Q: The target is a bacterial DUF2442 domain-containing protein, possibly just one domain of it, and the binder is a nanobody of 116 residues.

Target sequence: MSTSTIDTSFHTASKVSLNDVSLTVDLTDGRTISVPLAWFPRLLHGTPTERQNWRLIAGGTGIHWADLDEDISVENLLSGKSSGESQSSLQKWLALRTSTSPRE

Starting nanobody: EVQLVESGGGLVQAGGSLRLSCAASGSISSVDKMGWYRQAPGKQRVVVASIFRSGLALYSNSVKGRFTISRDNAKNTVYLQMNSLKPEDTAVYYCWLLTESKGFYWGQGTQVTVSS

Predicted starting complex, target first:
């Protein structure tokens, strides 16, 4: 077999970091991608604590934010794709977040 | 290159109102989203509001019901009407803009000071 054992279709994250304006993802192949948070309205309008609560999924090909119910694929970041979420989906999510009536 | 210029900041007493404006100029492709960040002294910059080309507006919980974001697409200008101002709203306010080509720009900021 003459093909490489390296899976060149796999682009996986090793580290995710966020500041007040950017999402930065370090890849296992040594590249770093940084994009504005404005690409992803759920991240933009999340709190710093919610943004920090991320984990890698699917072997590092995706990133999941449990508090925001947001998934971002590494492949989409590499392709320059921002959020594809519809405005109606985003509005529904925002309505759920604005509930301030915890069961007391 | 895109340049953003904020105006309308100033000193106001609690309960008062201010209207911020931000005009974009330069080599602007089609504008997707516009919005406002703010940064209080010693604190991280946080989102205040954002608005899509369609007019869909999103707000942080701390300003919901008091602030209204709007935009004039023909002028590439975004506005922030700030009512019922509180001392906690004291910050430098930065406008920002995201183009359809994914260019992201922000201005130098305008100071808003709310005295008690």
């Amino acid at each position: 077999m003459s093909t490489s054992t390296i899976d060149t279709s796999f682009h996986t994250a090793s580290k995710v970091s966020l500041n007040d304006v950017s999402l930065t993802v370090d890849l296992t192949d040594g590249r770093t991608i940084s994009v504005p948070l404005a690409w992803f309205p759920r991240l933009l309008h999340g709190t710093p604590t919610e943004r920090q609560n991320w984990r890698l999924i699917a072997g590092g090909t995706g990133i999941h934010w449990a508090d925001l119910d947001e998934d971002i694929s590494v492949e989409n970041l590499l392709s320059g794709k921002s959020s594809g979420e519809s405005q109606s989906s985003l509005q529904k999510w925002l309505a759920l977040r604005t509930s301030t009536s915890p069961r007391e | 290159e895109v340049q953003l210029v904020e105006s309308g900041g100033g000193l106001v007493q609690a309960g008062g109102s201010l209207r911020l404006s931000c005009a974009a100029s330069g080599s602007i492709s089609s504008v997707d989203k516009m919005g406002w960040y703010r940064q209080a002294p010693g604190k991280q910059r946080v989102v205040v509001a954002s608005i899509f080309r369609s007019g869909l507006a999103l707000y942080s919980n701390s300003v919901k019901g008091r602030f209204t974001i709007s935009r004039d697409n023909a002028k590439n200008t975004v506005y922030l009407q700030m009512n019922s101002l509180k001392p906690e709203d004291t910050a430098v306010y930065y406008c920002w803009l995201l183009t359809e080509s994914k260019g992201f720009y922000w201005g130098q900021g305008t100071q808003v000071t709310v005295s008690s």

How does the starting design sit?

A: All structures and binding effects here come from computer prediction, not laboratory measurement. Numbering runs sequentially along each chain, with no antibody scheme.

The nanobody's framework residues Tyr37, Arg45 and Val47 cover a patch formed by the target's Val21, Leu44 and His45. In CDR2, Phe52, Leu56 and Leu58 lie along the target helix carrying Gln87, Leu90, Gln91 and Leu94. Leu58 also touches target His45, while Ser50 and Ser54 hydrogen-bond to target His45 and Gln87, respectively. In CDR3, Trp96, Leu98, Lys102 and Phe104 together meet the target's Pro36, Ala38, Trp39 and Leu44.

Q: Each trial mutates the parent sequence, meaning the best design so far, and is compared with it. What does L56F do in CDR2?

A: It is predicted to strengthen binding. The binder's Leu56 touches target Gln87 and Gln91; phenylalanine keeps both and reaches Leu90 and Leu94 on the same helix. The broader ring probably buries more hydrophobic surface, although binder Leu98 loses contact with target Ala38. L56F joins the parent sequence.

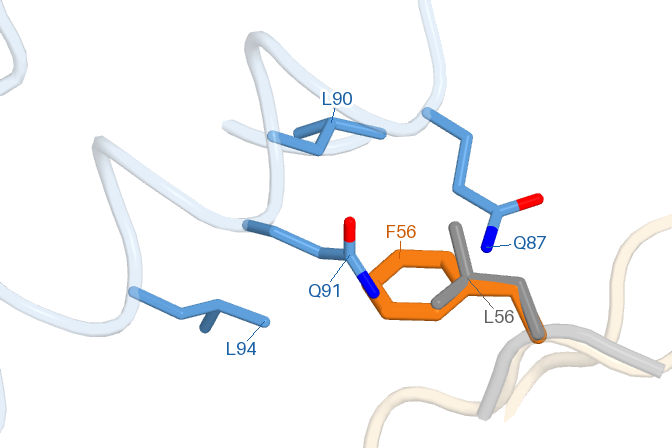
L56F is shown with the old side chain in gray, the new one in orange, and target Gln87, Leu90, Gln91 and Leu94 in blue. Dashes in these pictures mark polar contacts in a single prediction; the description keeps to bonds found in a majority of the models.

Q: What about S54T, nearby in CDR2?

A: Predicted binding is essentially unchanged. Serine and threonine both offer a hydroxyl, and both hydrogen-bond to target Gln87. The added methyl group finds no new partner, and the parent sequence keeps Ser54.

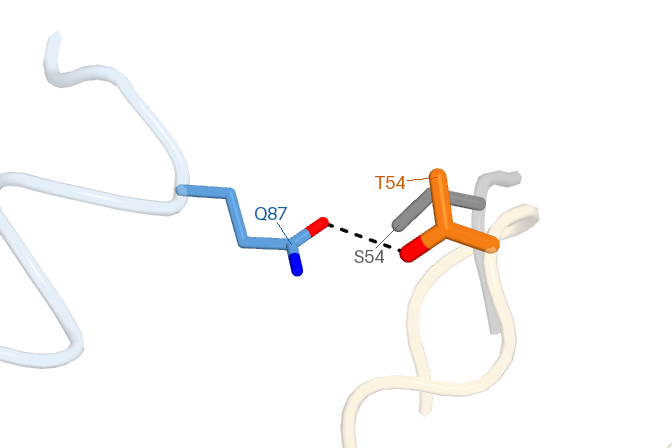
S54T appears beside target Gln87.

Q: How does F104H fare in CDR3?

A: It scores far below the parent sequence. The binder's Phe104 rests against target Pro36 and Ala38, but with histidine the complex cannot be placed reliably. Both target side chains are nonpolar, so a smaller, more polar ring plausibly covers them less well. Phe104 stays.

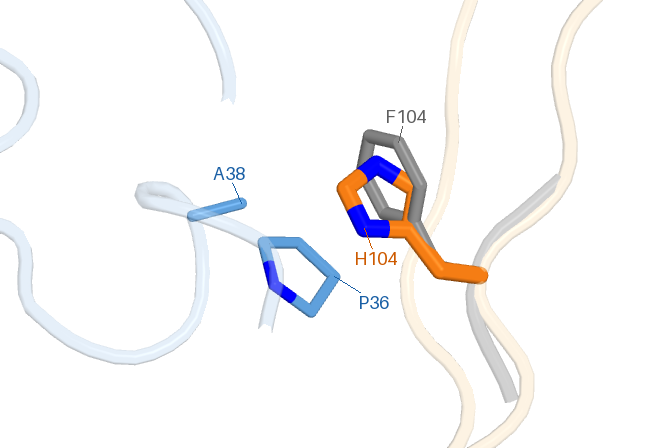
F104H is overlaid on the earlier design's pose, near target Pro36 and Ala38.

Q: What happens with F56N?

A: Predicted binding is much weaker. The binder's Phe56 spans target Gln87, Leu90, Gln91 and Leu94, whereas asparagine yields no dependable binding arrangement. An amide could in principle pair with the glutamines, but it is probably a poor substitute for a ring against the leucines.

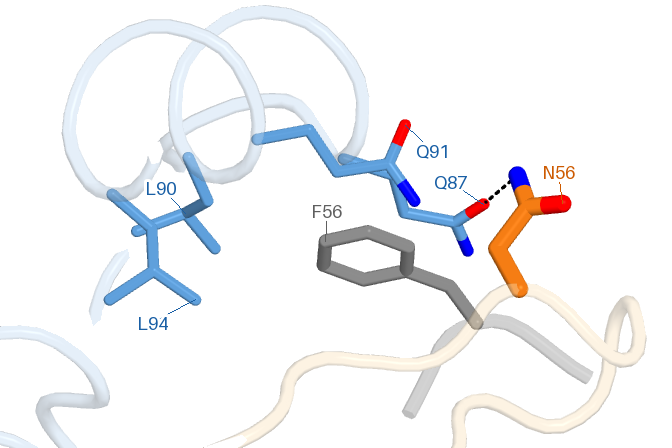
F56N is drawn with target Gln87, Leu90, Gln91 and Leu94.

Q: And F56W?

A: This variant is inferior by the score. Tryptophan touches the same target residues as phenylalanine, Gln87, Leu90, Gln91 and Leu94, so the contacts alone do not explain the drop. Its larger double ring may fit the helix surface less comfortably. Phe56 remains.

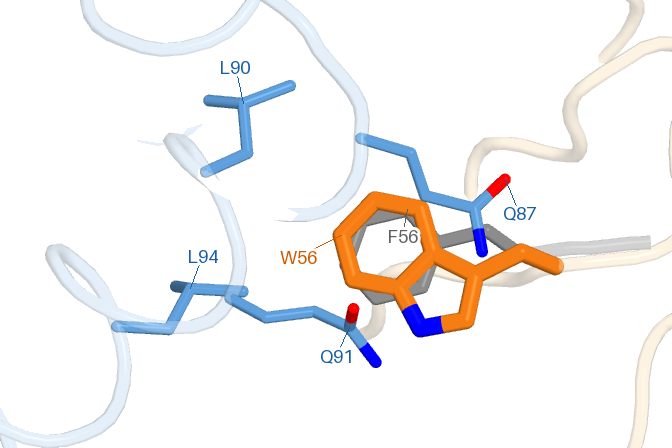
Target Gln87, Leu90, Gln91 and Leu94 accompany F56W in this view.

Q: What does F52K do in CDR2?

A: It is predicted to diminish binding sharply. In the parent sequence, Phe52 leans on target Leu90; with lysine, the placement of the nanobody becomes uncertain. A flexible, charged chain is likely a poor partner for leucine, since shielding a charge from water is costly. Phe52 is retained.

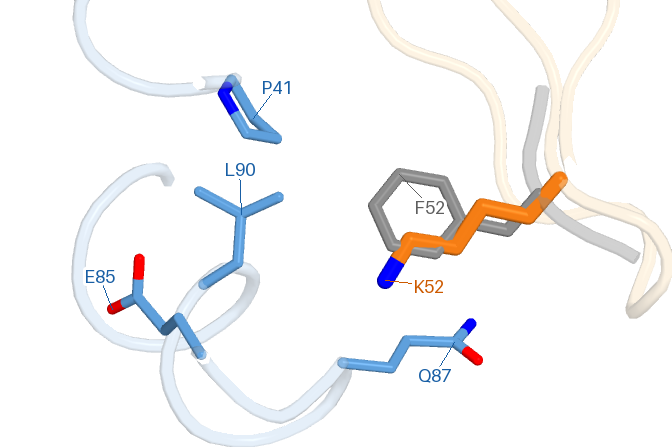
F52K is shown with target Pro41, Glu85, Gln87 and Leu90.

Q: How does F56Y compare?

A: It falls far below the parent sequence in score. Tyrosine adds only a hydroxyl to the ring that covers target Gln87, Leu90, Gln91 and Leu94, yet no trustworthy pose emerges. The hydroxyl might crowd the helix or be buried without a partner, but there are no reliable contacts to settle that.

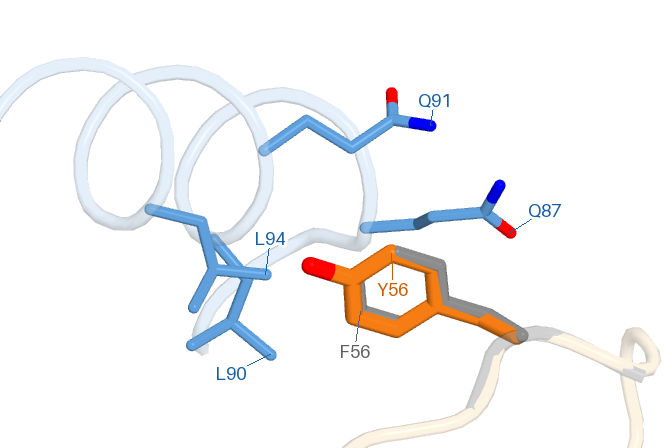
F56Y is laid onto the earlier design's pose beside target Gln87, Leu90, Gln91 and Leu94.

Q: What is the result of F56H?

A: The mutation is predicted to weaken binding greatly. Phenylalanine's fit along the target helix, including Leu90 and Leu94, gives way to an uncertain arrangement. Histidine is aromatic but smaller and more polar, which suggests that a flat ring alone is not enough here.

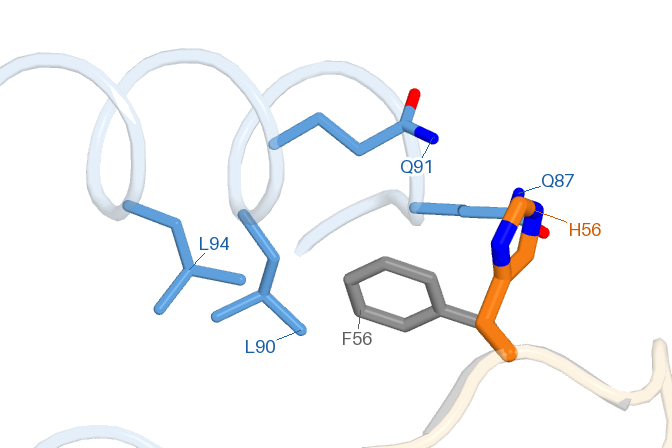
F56H is superimposed on the earlier design's pose, with target Gln87, Leu90, Gln91 and Leu94.

Q: And F56S?

A: Predicted binding is far weaker. Serine hydrogen-bonds to target Gln87 but gives up the ring's contacts with Leu90, Gln91 and Leu94. Elsewhere, binder Arg45 meets target Asp20, binder Phe52 meets target Gln87, and the backbone of binder Ala57 hydrogen-bonds to target Gln91. These gains apparently cannot make up for the lost hydrophobic cover, and Phe56 stays.

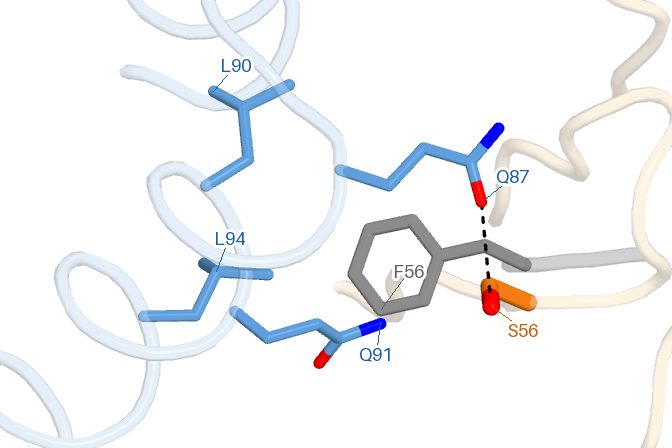
F56S appears alongside target Gln87, Leu90, Gln91 and Leu94.

Q: What does K102Y do in CDR3?

A: It scores below the parent sequence. The binder's Lys102 lies against target Trp39 and Ser82 and hydrogen-bonds to that serine. Tyrosine touches target Lys81 and Ser82, losing both the tryptophan contact and the hydrogen bond. Lysine may suit this spot because its flexible hydrocarbon stem can follow a ring while its tip reaches a polar partner. It is kept.

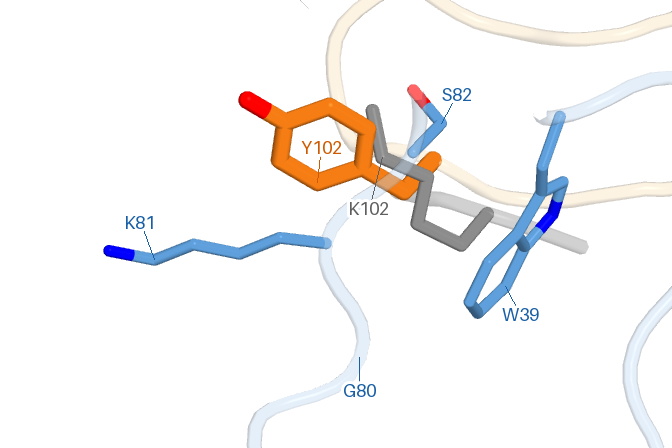
K102Y is drawn with target Trp39, Gly80, Lys81 and Ser82.

Q: How does S50N turn out in CDR2?

A: It is predicted to weaken binding severely. The binder's Ser50 hydrogen-bonds to target His45, while the asparagine variant has no credible docked position. Asparagine can also form hydrogen bonds, so the trouble may be its extra bulk or different geometry. Ser50 stays.

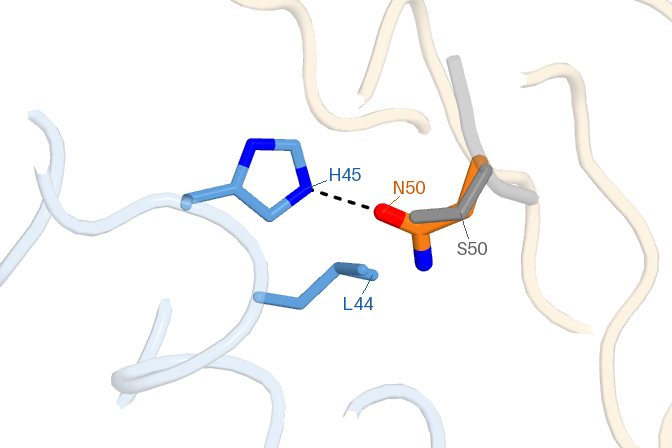
S50N is shown near target Leu44 and His45.

Q: What about L58D, further along CDR2?

A: By the score, it is far inferior. The binder's Leu58 bridges target His45 and Leu94, which lie on separate helices. With aspartate, the prediction settles on no reliable complex. A short, charged side chain probably sits badly in this largely nonpolar space.

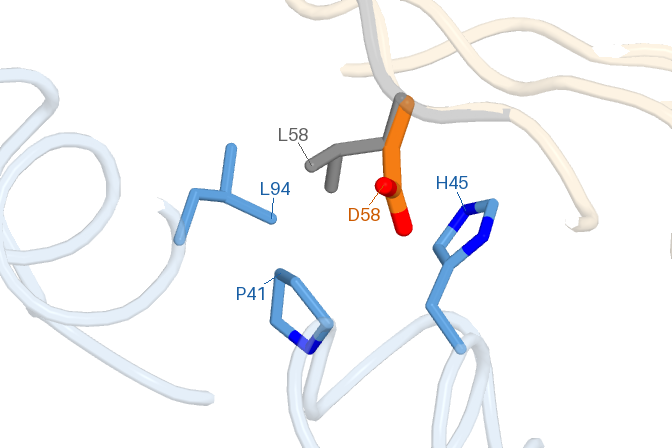
L58D is overlaid on the earlier design's pose, with target Pro41, His45 and Leu94.

Q: And L58T?

A: Here too, predicted binding is much weaker. Leucine's link between target His45 and Leu94 is replaced by an uncertain pose. Threonine carries no charge, but it is shorter and has a hydroxyl, so it may supply too little hydrocarbon to fill the space. Neither mutation at 58 is carried forward.

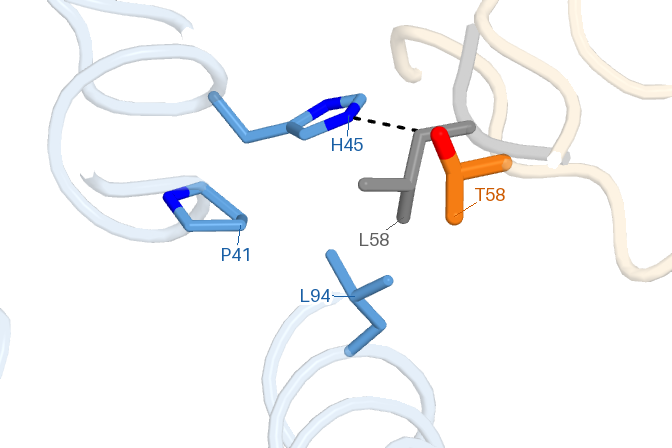
L58T appears with target Pro41, His45 and Leu94.

Q: What happens with F52N?

A: The variant scores well below the parent sequence, a large drop. The binder's Phe52 contacts target Leu90, whereas asparagine only grazes Gln87. Binder Arg45 gains a contact with target Asp20, and binder Lys102 loses one with target Ser82. Taken with the lysine result, this suggests that position 52 needs nonpolar bulk against Leu90.

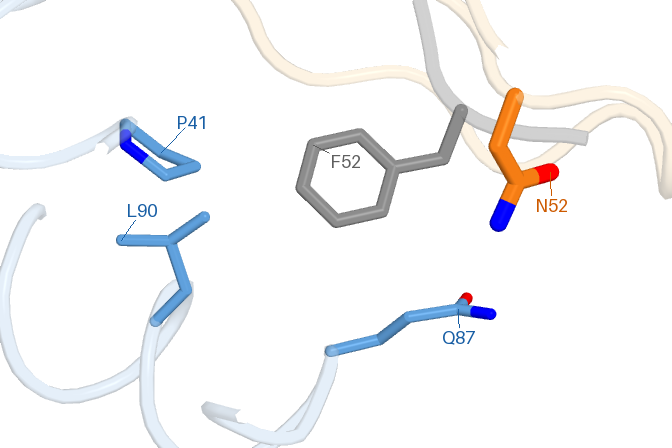
F52N is shown beside target Pro41, Gln87 and Leu90.

Q: How does F56I fare?

A: It is predicted to diminish binding substantially. Isoleucine keeps target Gln87 and Gln91 but misses Leu90 and Leu94, much as the original leucine does. Hydrophobicity alone therefore seems insufficient: the site appears to favor phenylalanine's particular reach and shape, and the parent sequence keeps it.

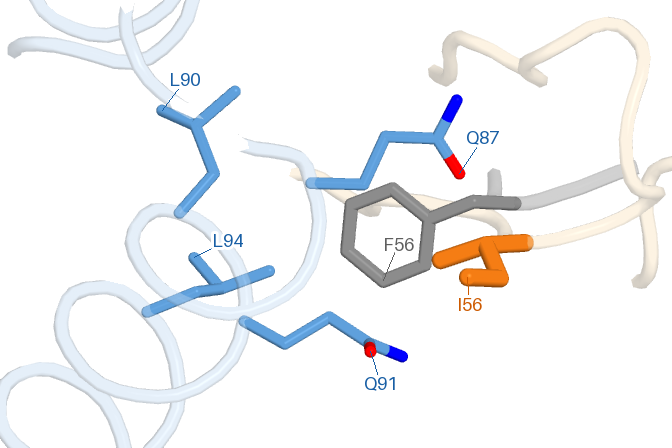
F56I is pictured with target Gln87, Leu90, Gln91 and Leu94.

Q: What does K33R do in CDR1?

A: The score is about level with that of the parent sequence. The binder's Lys33 only brushes target Ala38 and Pro41. Arginine hydrogen-bonds to the backbone of Ala38 and rests against Pro41, and binder Leu58 gains a contact with target Leu90. Why these additions bring no clear benefit is not evident from the contacts. Lys33 stays.

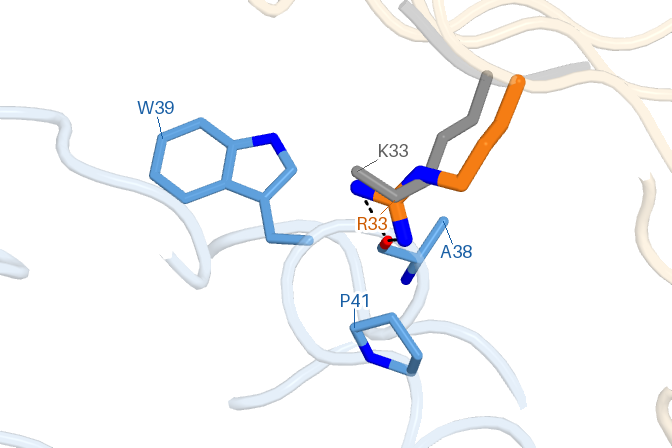
K33R is drawn near target Ala38, Trp39 and Pro41.

Q: What is the result of L58I?

A: Predicted binding is much stronger. Isoleucine preserves leucine's contacts with target His45 and Leu94 and adds Leu90. The two side chains are the same size, but isoleucine branches closer to the backbone, which may seat it more snugly between the helices. Threonine branches there too and scores poorly, so the benefit probably requires a full nonpolar side chain as well. The Leu90 contact may not be the whole explanation, since it also appears with K33R. L58I joins L56F in the parent sequence.

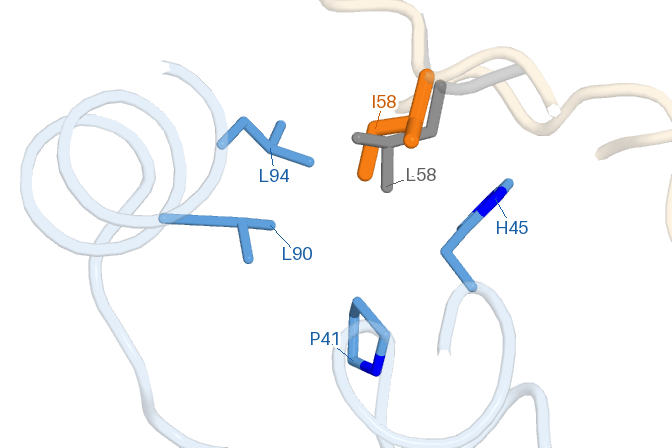
L58I is shown with target Pro41, His45, Leu90 and Leu94.

Q: How does L98N fare in CDR3?

A: It scores far below the parent sequence. The binder's Leu98 sits against target Trp39, while asparagine makes only glancing contact with Ala38 and Trp39. The nanobody also shifts, separating its Gln44 from target Asp20, its Arg45 from target Val21 and its Phe56 from target Leu94. Leucine's hydrophobic contact may thus help hold the whole interface in place, and it is retained.

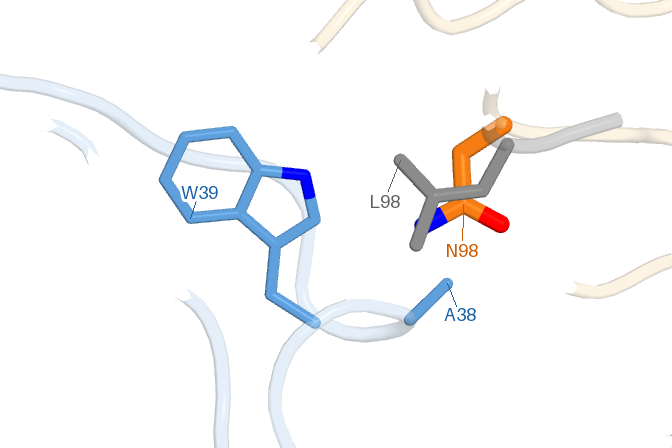
L98N appears beside target Ala38 and Trp39.

Q: Which design is best overall?

A: The one carrying L56F and L58I. It is far superior to the starting design by the score, and its interface is predicted with confidence.

Final sequence: EVQLVESGGGLVQAGGSLRLSCAASGSISSVDKMGWYRQAPGKQRVVVASIFRSGFAIYSNSVKGRFTISRDNAKNTVYLQMNSLKPEDTAVYYCWLLTESKGFYWGQGTQVTVSS

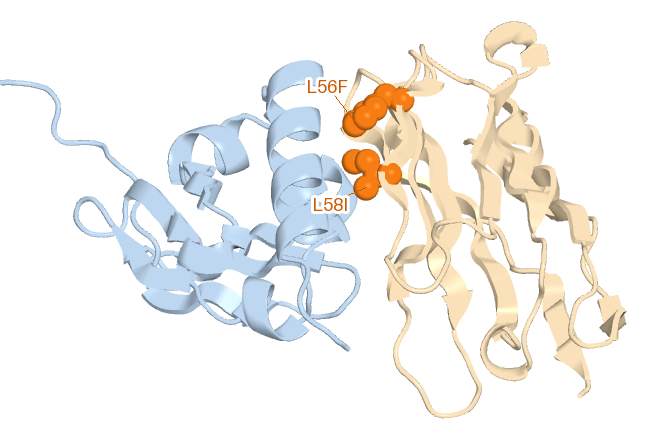
The whole final complex is shown with the target in pale blue, the binder in pale orange, and the side chains that differ from the start as orange spheres.

Q: What does this target want from a binder?

A: The predictions favor closely fitted hydrophobic side chains against the target's Leu90 and Leu94. On the binder, that means phenylalanine at 56, isoleucine at 58, which also reaches target His45, and a large nonpolar residue such as phenylalanine at 52. In CDR3, they favor Leu98 against target Trp39, Phe104 over target Pro36 and Ala38, and lysine over tyrosine at 102.

Serine is favored over asparagine at 50 for the hydrogen bond to target His45, while serine and threonine serve equally at 54, as do lysine and arginine at 33. The binder's Tyr37, Gln44, Arg45, Val47, Trp96 and Trp106 complete the interface around target Asp20, Val21, Ala38, Leu44 and His45, though no trial tests them.

The predictions argue against polar or charged replacements at 52, 56, 58, 98 and 104, and against treating similar residues as interchangeable at 56, where tyrosine, tryptophan, leucine and isoleucine all score below phenylalanine.